The target is a glutaredoxin from Georgenia, or possibly one domain of it, and the starting design is a nanobody of 126 residues. All structures and binding effects described here are computed, and none has been measured.

Target sequence: MTTRITIVTTPVCHFQEEVRQTLDALARDYPLEVREVALDSREGHALVNAHRPAMMPLVLVDDVYLSEGPLARRSLEGLLLARHEAVPAGR

Starting nanobody: EVQLVESGGGLVQAGDSLRLSCTASGRLSSDYLMAWFRQAPGKEREFVSVILMKNGVTDYADSVRGRFSISADSAKNTVYLQMNSLKPEDTAVYYCAVLDLKDVDGSSRLSAFRHWGQGTQVTVSS

Modelled complex:
């Protein structure tokens, strides 16, 4: 099952490249679909108005707020582990 | 060691609601998540919902999104699963599980849920 990540970005953002690199690394182990939404777009404005982040980028997981600014990597990895927990037969 | 105690299962009719609870005790850091899984007869265990106990961030399986709601009382190390608009296909044993985020190390093969409740039966008749 693919986990959908939405990242709301600006042209100038301190954490943005680190967030992209982390998502790329996680995509090697989990089925992720990452889409970037420019803040200066209709959808970007709607997402910022809904979540009111104090820092960029804003990151959503399956349309639910995860983080703003630095990526909460362990939190995201934990959510992915839960969604993709290997289910041992008969355990 | 971590212990999990589930409650709230039962027999209900389609369209009814149930609320499950699960309390974790034992040695956990301040940063952990709790999750619900379920296993129907003859099927593999599947993810239902998860909550990060520290900040309340949640996620759901697509099959329950909009009908089930997970919440937490972090002071009591307790998670709840509110199950609304229940369907016969929701019939399963529901398991609570916990993952301490201090144990997540960036390798998915070694970071697995190790602490599970005994499960609580939910049966939805038509």
């Amino acid at each position: 099952m693919t986990t959908r990540i939405t990242i709301v970005t600006t042209p100038v953002c301190h954490f943005q490249e680190e967030v992209r690199q982390t998502l790329d690394a996680l995509a090697r182990d989990y089925p992720l679909e990452v889409r970037e939404v420019a803040l200066d777009s209709r959808e970007g404005h709607a997402l910022v108005n809904a979540h009111r982040p104090a820092m960029m980028p804003l990151v959503l997981v399956d349309d639910v707020y995860l983080s703003e600014g630095p990526l909460a990597r362990r939190s995201l990895e934990g959510l992915l582990l839960a969604r993709h927990e290997a289910v041992p037969a008969g355990r | 060691e971590v212990q999990l105690v589930e409650s709230g299962g039962g027999l209900v009719q389609a369209g009814d609601s149930l609320r499950l609870s699960c309390t974790a005790s034992g040695r956990l850091s301040s940063d952990y998540l709790m999750a619900w899984f379920r296993q129907a007869p003859g099927k593999e265990r599947e993810f239902v919902s998860v909550i990060l106990m520290k900040n309340g961030v949640t996620d759901y399986a697509d099959s329950v999104r909009g009908r089930f709601s997970i919440s937490a009382d972090s002071a009591k190390n307790t998670v709840y699963l509110q199950m609304n608009s229940l369907k016969p296909e929701d019939t399963a044993v529901y398991y609570c599980a916990v993952l301490d985020l201090k144990d997540v190390d960036g390798s998915s093969r070694l970071s697995a849920f190790r602490h599970w409740g005994q499960g609580t039966q939910v049966t939805v008749s038509s």

Residues are numbered sequentially along each chain, without antibody numbering conventions. The nanobody lies along the target helix running from Arg73 to Arg83. Its CDR1 residue Leu33 covers Gly78, CDR2 meets Ser75, Leu79 and Arg83, and CDR3 reaches Arg74, Glu77 and Leu81. The framework joins in, with Phe37 and Phe47 against the target's Ala82. Each step alters the incumbent, the best design so far, and is judged against it.

We begin with L52N in CDR2 and L99F in CDR3, and predicted affinity is far lower. The binder's Leu52 lay against the target's Ser75 and Leu79, and Leu99 against Leu81. The variant cannot be placed reliably on the target, so its contacts are unknown. A polar amide may suit Leu79 poorly, but either substitution could be responsible. Neither is kept.

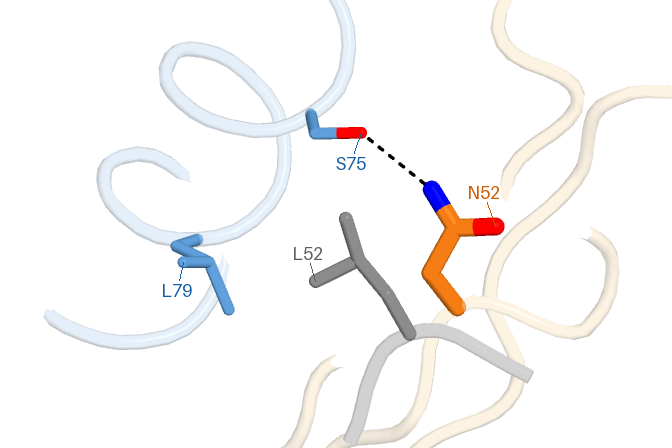
L52N beside the target's Ser75 and Leu79, with the old side chain in gray, the new one in orange and target residues in blue. Dashes in these pictures mark polar contacts in a single prediction; the text goes by what most predictions agree on, which may be fewer bonds.

The substitution L52I is predicted to boost binding, and it enters the incumbent. Isoleucine meets the same target residues as leucine, Ser75 and Leu79, while the binder's Leu101 loses its packing with Arg74. These contacts do not explain the gain, though a side chain that branches nearer the backbone may fit more snugly.

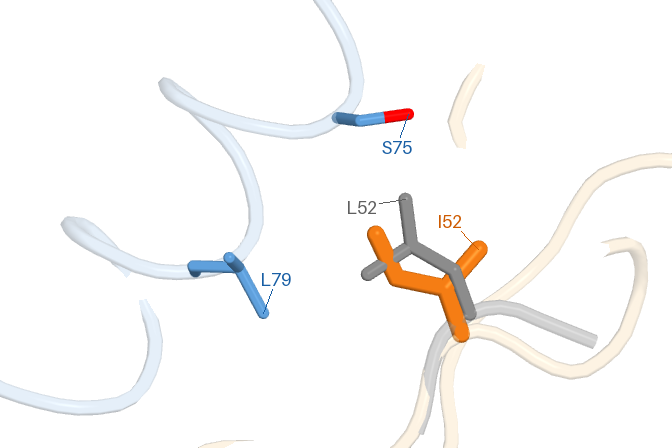
L52I with the target's Ser75 and Leu79.

With L33T in CDR1, predicted affinity falls sharply. Leucine covered the target's Gly78, whereas threonine hardly reaches it. Glycine has no side chain, so the binder probably needs enough nonpolar bulk to fill the space above it. A new contact between the binder's Phe113 and the target's Leu81 does not compensate, and Leu33 stays.

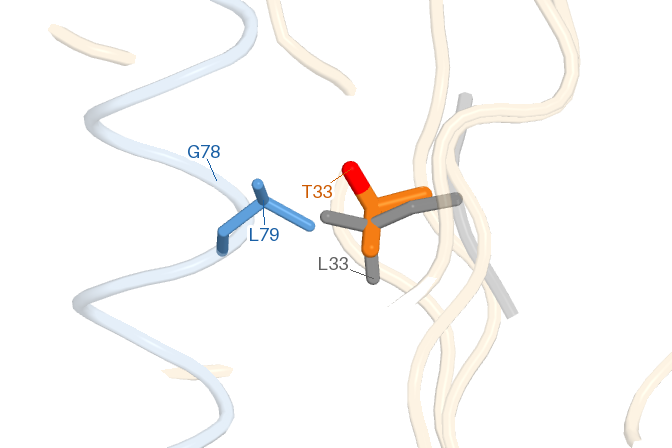
L33T with the target's Gly78 and Leu79.

R109K, in CDR3, leaves predicted affinity about level. The arginine only grazed the target's Leu81, while lysine forms a salt bridge with Asp29. The binder's Ser111 also gains a hydrogen bond to Glu85, but its Arg65 loses a salt bridge to the target's Asp62. The gains and the loss may cancel, and the incumbent stands.

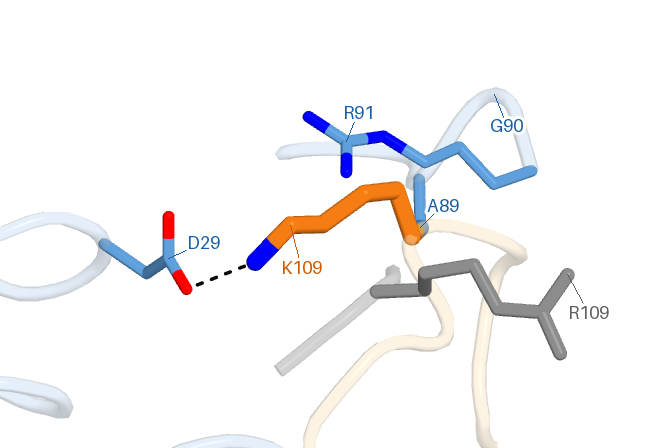
R109K with the target's Asp29, Ala89, Gly90 and Arg91.

Next come N55S in CDR2 and L110I in CDR3, which together are predicted to boost binding. The binder's Asn55 brushed the target's Ser75, and serine makes no lasting contact. Ile110 lightly touches Leu81, where leucine had no stable partner. Elsewhere, the binder's Glu44 meets Val87 and its Ser111 hydrogen bonds to Glu85. The benefit may be indirect and cannot be assigned to either substitution. Both are carried forward.

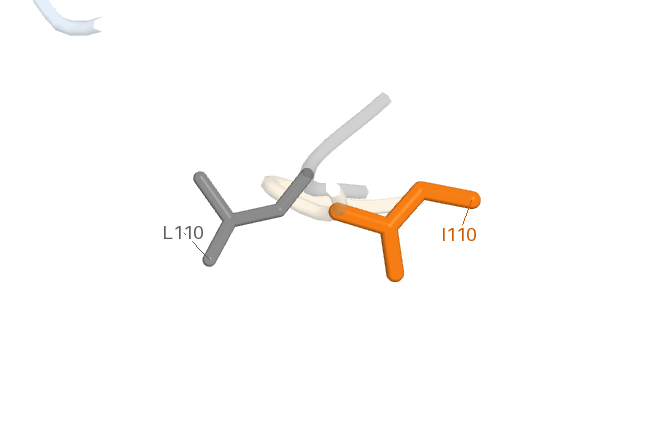
L110I, with no target residue near enough to be drawn.

Pairing L101N with V104Q in CDR3 is predicted to diminish binding greatly. Both original residues made backbone hydrogen bonds to the target's Arg74, and Val104 also nestled against Arg74, Glu77 and Leu81. No dependable binding geometry emerges for the variant. Replacing nonpolar side chains with amides may unsettle the loop, and the pair is dropped.

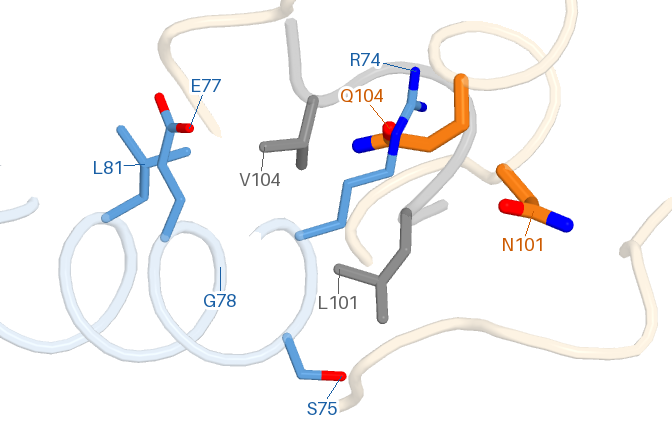
V104Q and L101N laid onto the earlier design's pose, with the target's Arg74, Ser75, Glu77, Gly78 and Leu81.

When L99F is tried alone, predicted affinity is lower. Phenylalanine still rests on the target's Leu81, and the binder's Ser108 gains contact with Tyr30. However, Val104 loses its hydrogen bond to Arg74 and its packing with Leu81, and Glu44 leaves Val87. In these surroundings the larger ring seems to displace its neighbours, so the incumbent keeps leucine.

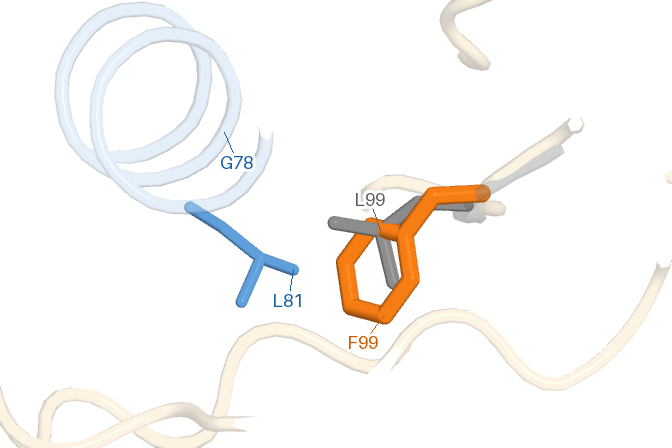
L99F with the target's Gly78 and Leu81.

The CDR3 substitutions S107H and R109N make little difference to predicted binding. Histidine skims the target's Glu77, just as serine did. In this incumbent, Arg109 lies against Asp29 and Tyr30 and hydrogen bonds to the Asp29 backbone, all of which asparagine gives up. That edge of the interface appears to contribute little. Neither change is adopted.

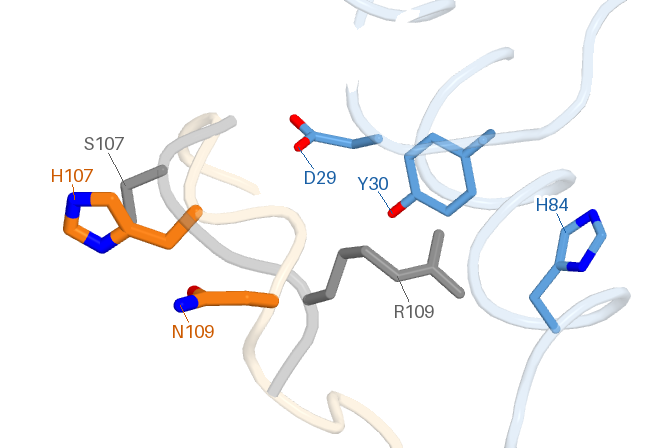
R109N and S107H with the target's Asp29, Tyr30 and His84.

L101F is predicted to diminish binding. The ring settles against the target's Arg74 and Gly78, but the backbone hydrogen bond that Leu101 made to Arg74 disappears. Further along CDR3, Val104 loses its own bond to Arg74 and its contact with Glu77, and Gly106 loses its bond to Glu77. The ring probably pushes the loop out of position, and leucine remains.

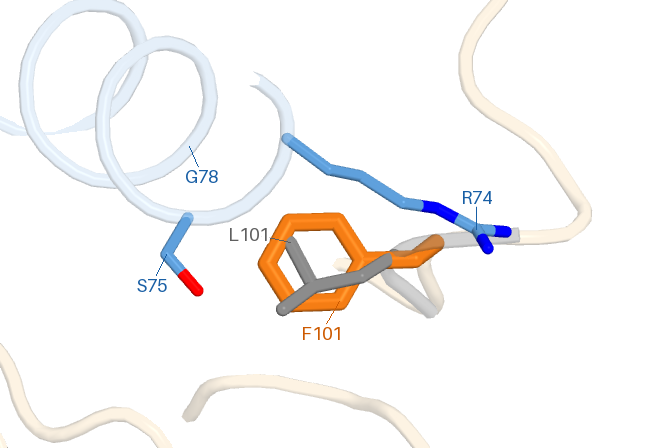
L101F with the target's Arg74, Ser75 and Gly78.

Predicted affinity also drops with V104G and D105P in CDR3. Glycine surrenders all of valine's contacts with the target's Arg74, Glu77 and Leu81. Proline reaches Leu81, where aspartate only brushed Glu77, but the binder's Gly106 loses its hydrogen bond to Glu77. Lost packing and altered backbone flexibility could both contribute. The incumbent is unchanged.

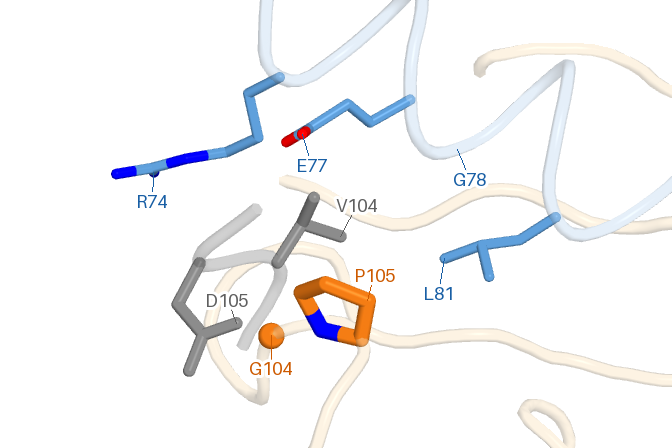
V104G and D105P with the target's Arg74, Glu77, Gly78 and Leu81.

For I52E in CDR2 with G106S in CDR3, predicted affinity is much lower. Glutamate hydrogen bonds to the target's Ser75 but abandons isoleucine's packing with Ser75 and Leu79, while serine loses glycine's backbone bond to Glu77. As with L52N, a polar residue at 52 accompanies a large loss, although neither was tested alone. Both substitutions are discarded.

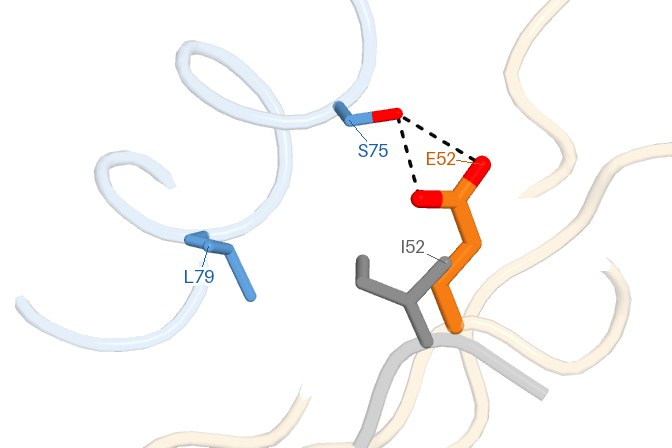
I52E with the target's Ser75 and Leu79.

S111A, in CDR3, is predicted to diminish binding. Alanine lacks the hydroxyl that hydrogen bonded to the target's Glu85 and makes only glancing contact there. The binder's Val104 also slips off Leu81. The hydroxyl may help hold this part of the loop in place, and serine is retained.

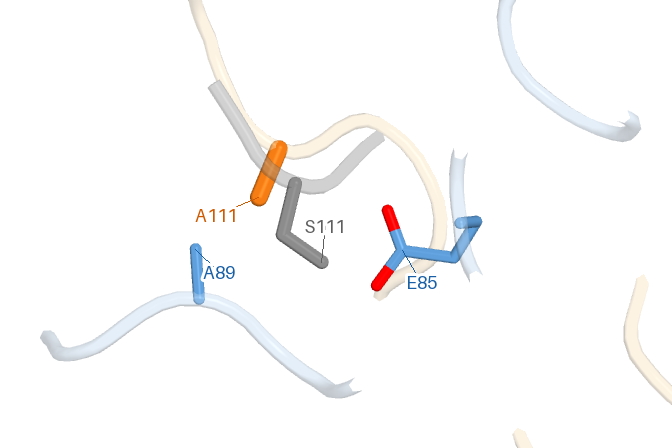
S111A with the target's Glu85 and Ala89.

Combining L101Y and S108L in CDR3 gives lower predicted affinity. Tyrosine lies against the target's Arg74 and Gly78 and hydrogen bonds to their backbones, replacing leucine's backbone bond to Arg74. Leu108 engages Tyr30, Glu77 and Leu81, more than serine managed. Yet the binder's Phe37 leaves Ala82 and its Val50 leaves Leu79. The added bulk may shift the nanobody away from central contacts, and the pair is set aside.

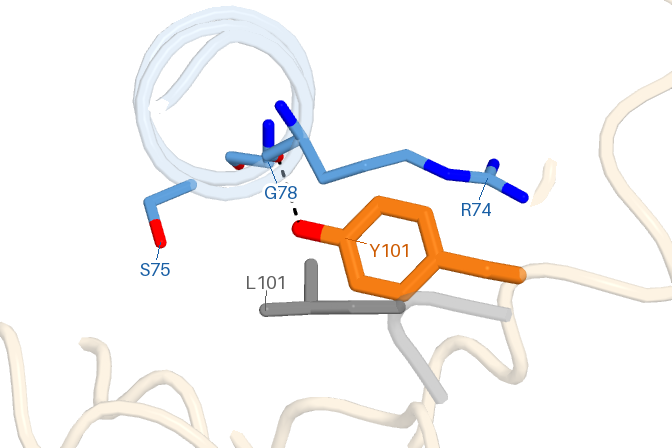
L101Y with the target's Arg74, Ser75 and Gly78.

L33Y in CDR1 and D59E in CDR2 are together predicted to diminish binding severely. The binder's Leu33 covered the target's Gly78, and its Asp59 formed a salt bridge with Arg83. The variant's placement is too uncertain to read contacts from. Tyrosine may be too large, or glutamate may misplace the charge. Neither is taken up.

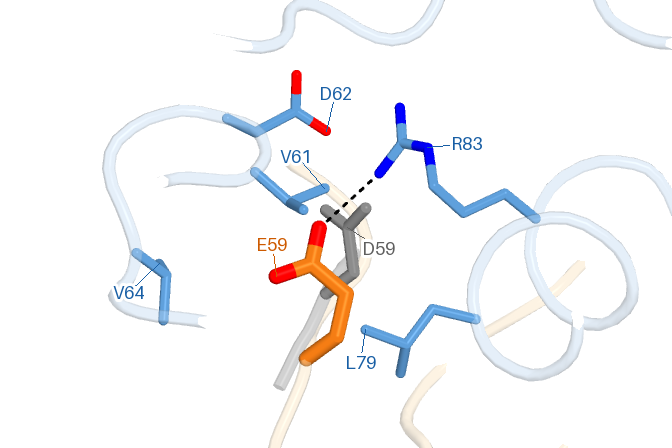
D59E with the target's Val61, Asp62, Val64, Leu79 and Arg83.

After V57L in CDR2, predicted affinity is essentially unchanged. Both side chains rest against Leu66 on a target strand. The binder's Val50 and Ile52 lose touch with Leu79 while its Asp59 picks up that contact, suggesting that the longer side chain merely redistributes packing. Valine stays.

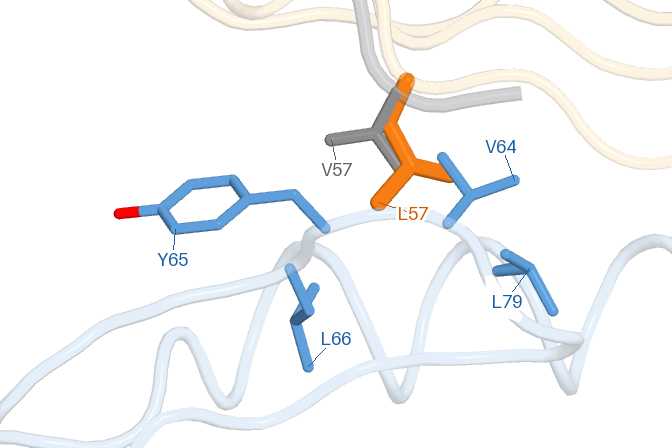
V57L with the target's Val64, Tyr65, Leu66 and Leu79.

The CDR3 substitution K102Y has no clear effect on predicted binding. Lysine bonded to the target's Arg74 through its backbone, and tyrosine only skims that residue. The binder's Ser108 gains contacts with Asp29 and Tyr30, while Val104 leaves Leu81 and Glu44 leaves Val87. This looks like an even trade, and the incumbent holds.

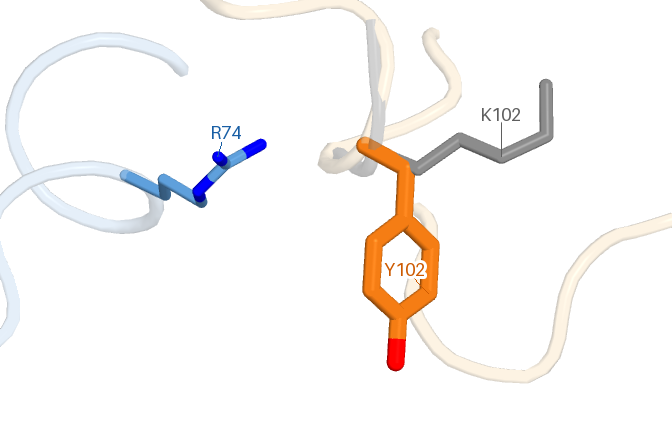
K102Y with the target's Arg74.

Predicted affinity holds roughly steady with D105A in CDR3. Aspartate was only marginally in contact with the target's Glu77, and alanine has no stable partner. The binder's Gly106 and Ser111 lose their hydrogen bonds to Glu77 and Glu85, which suggests that neither bond is indispensable. The substitution is not kept.

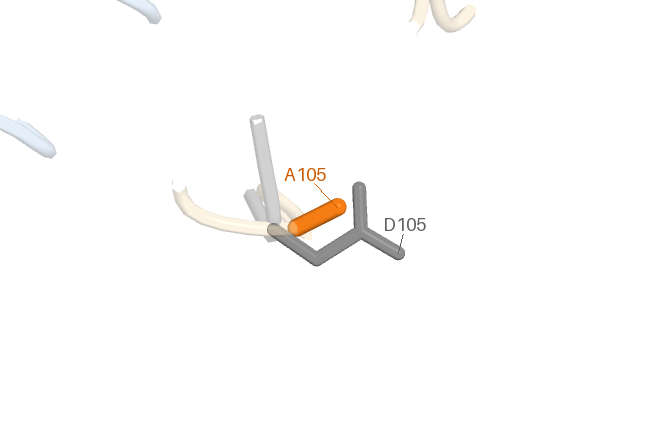
D105A, with no target residue within drawing range.

L99F returns alongside F113L, also in CDR3, and the pair is predicted to boost binding. Position 99 switches from the target's Leu81 to Ala82 and Glu85, the residues that Phe113 used to cover, while Leu113 makes no lasting contact. The binder's Asp31 gains a salt bridge with Arg74, Leu33 reaches Ala82 and Leu101 meets Gly78, although Val104 lets go of Arg74 and Glu77. Since L99F alone lowered predicted affinity, shrinking residue 113 probably makes room for the new ring. Both join the incumbent.

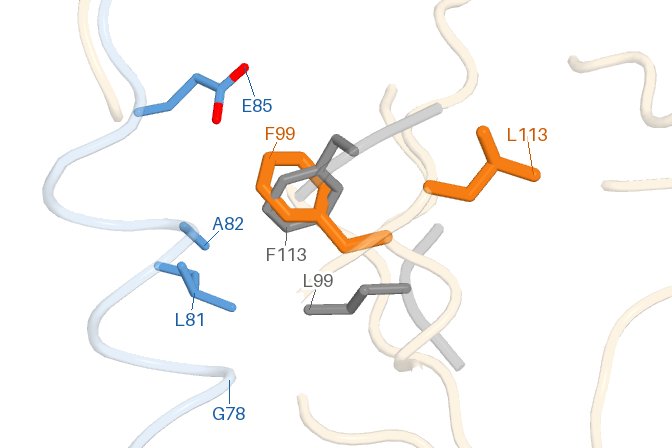
L99F and F113L with the target's Gly78, Leu81, Ala82 and Glu85.

With D59Y in CDR2, predicted affinity is lower. Tyrosine finds nonpolar partners in the target's Val61, Val64 and Leu79, but forfeits aspartate's salt bridge with Arg83. The binder's Tyr60 also loses its backbone hydrogen bond to Arg83, and Val57 leaves Leu66. Pairing with Arg83 seems to outweigh having a like charge near the target's Asp62, so aspartate stays.

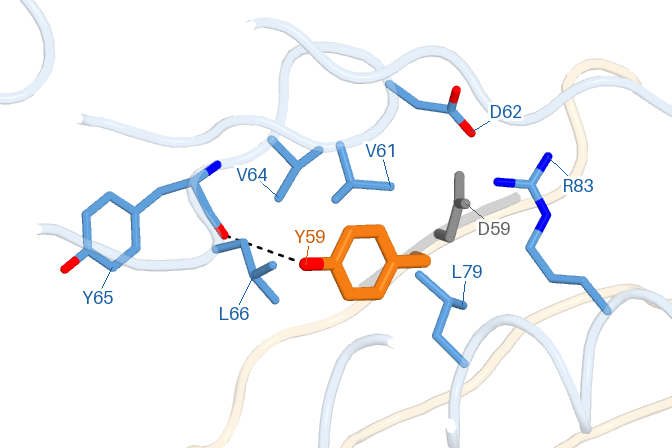
D59Y with the target's Val61, Asp62, Val64, Leu79 and Arg83.

The best design overall carries L52I, N55S, L99F, L110I and F113L. Its predicted affinity is far higher than that of the starting nanobody, and its interface is modelled with confidence.

Final nanobody: EVQLVESGGGLVQAGDSLRLSCTASGRLSSDYLMAWFRQAPGKEREFVSVIIMKSGVTDYADSVRGRFSISADSAKNTVYLQMNSLKPEDTAVYYCAVFDLKDVDGSSRISALRHWGQGTQVTVSS

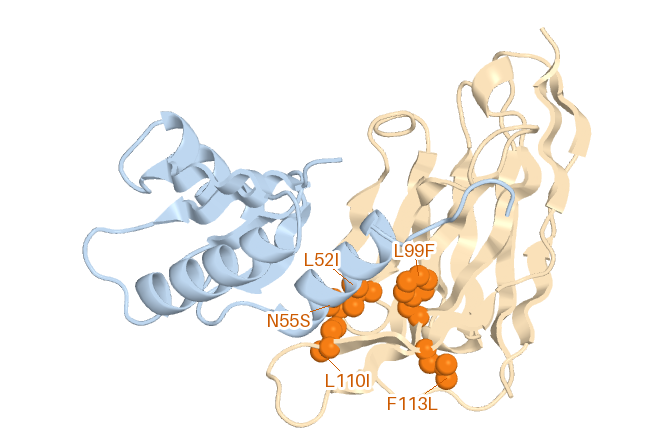
The whole final complex, with the target in pale blue, the binder in pale orange and side chains that differ from the start as orange spheres.

For this target, the predictions favor closely fitted nonpolar side chains along the helix that carries Gly78, Leu79 and Ala82. On the binder, that means leucine at 33 over Gly78, isoleucine at 52 against Ser75 and Leu79, and leucine at 101. One aromatic ring from CDR3 suits Ala82 and Glu85, best supplied by Phe99 with the smaller leucine at 113. The framework's Phe47 and CDR2's Val50 complete the cover over Ala82.

Around that core, the predictions favor aspartate at binder position 59 facing the target's Arg83, and serine at 111. The best design also pairs Asp31 and Asp103 with the target's Arg74, and Arg114 with Glu85, though these were never tested directly. Binder positions 57, 102, 105, 107 and 109 tolerate at least some change.

The predictions argue against a small polar residue at 33, aromatic rings at 59 or 101, and phenylalanine at both 99 and 113. Polar residues at 52 and the loss of Val104 also look unfavorable, although that evidence comes only from paired substitutions. New contacts are worth judging by what they displace, since several variants add them and still have lower predicted affinity.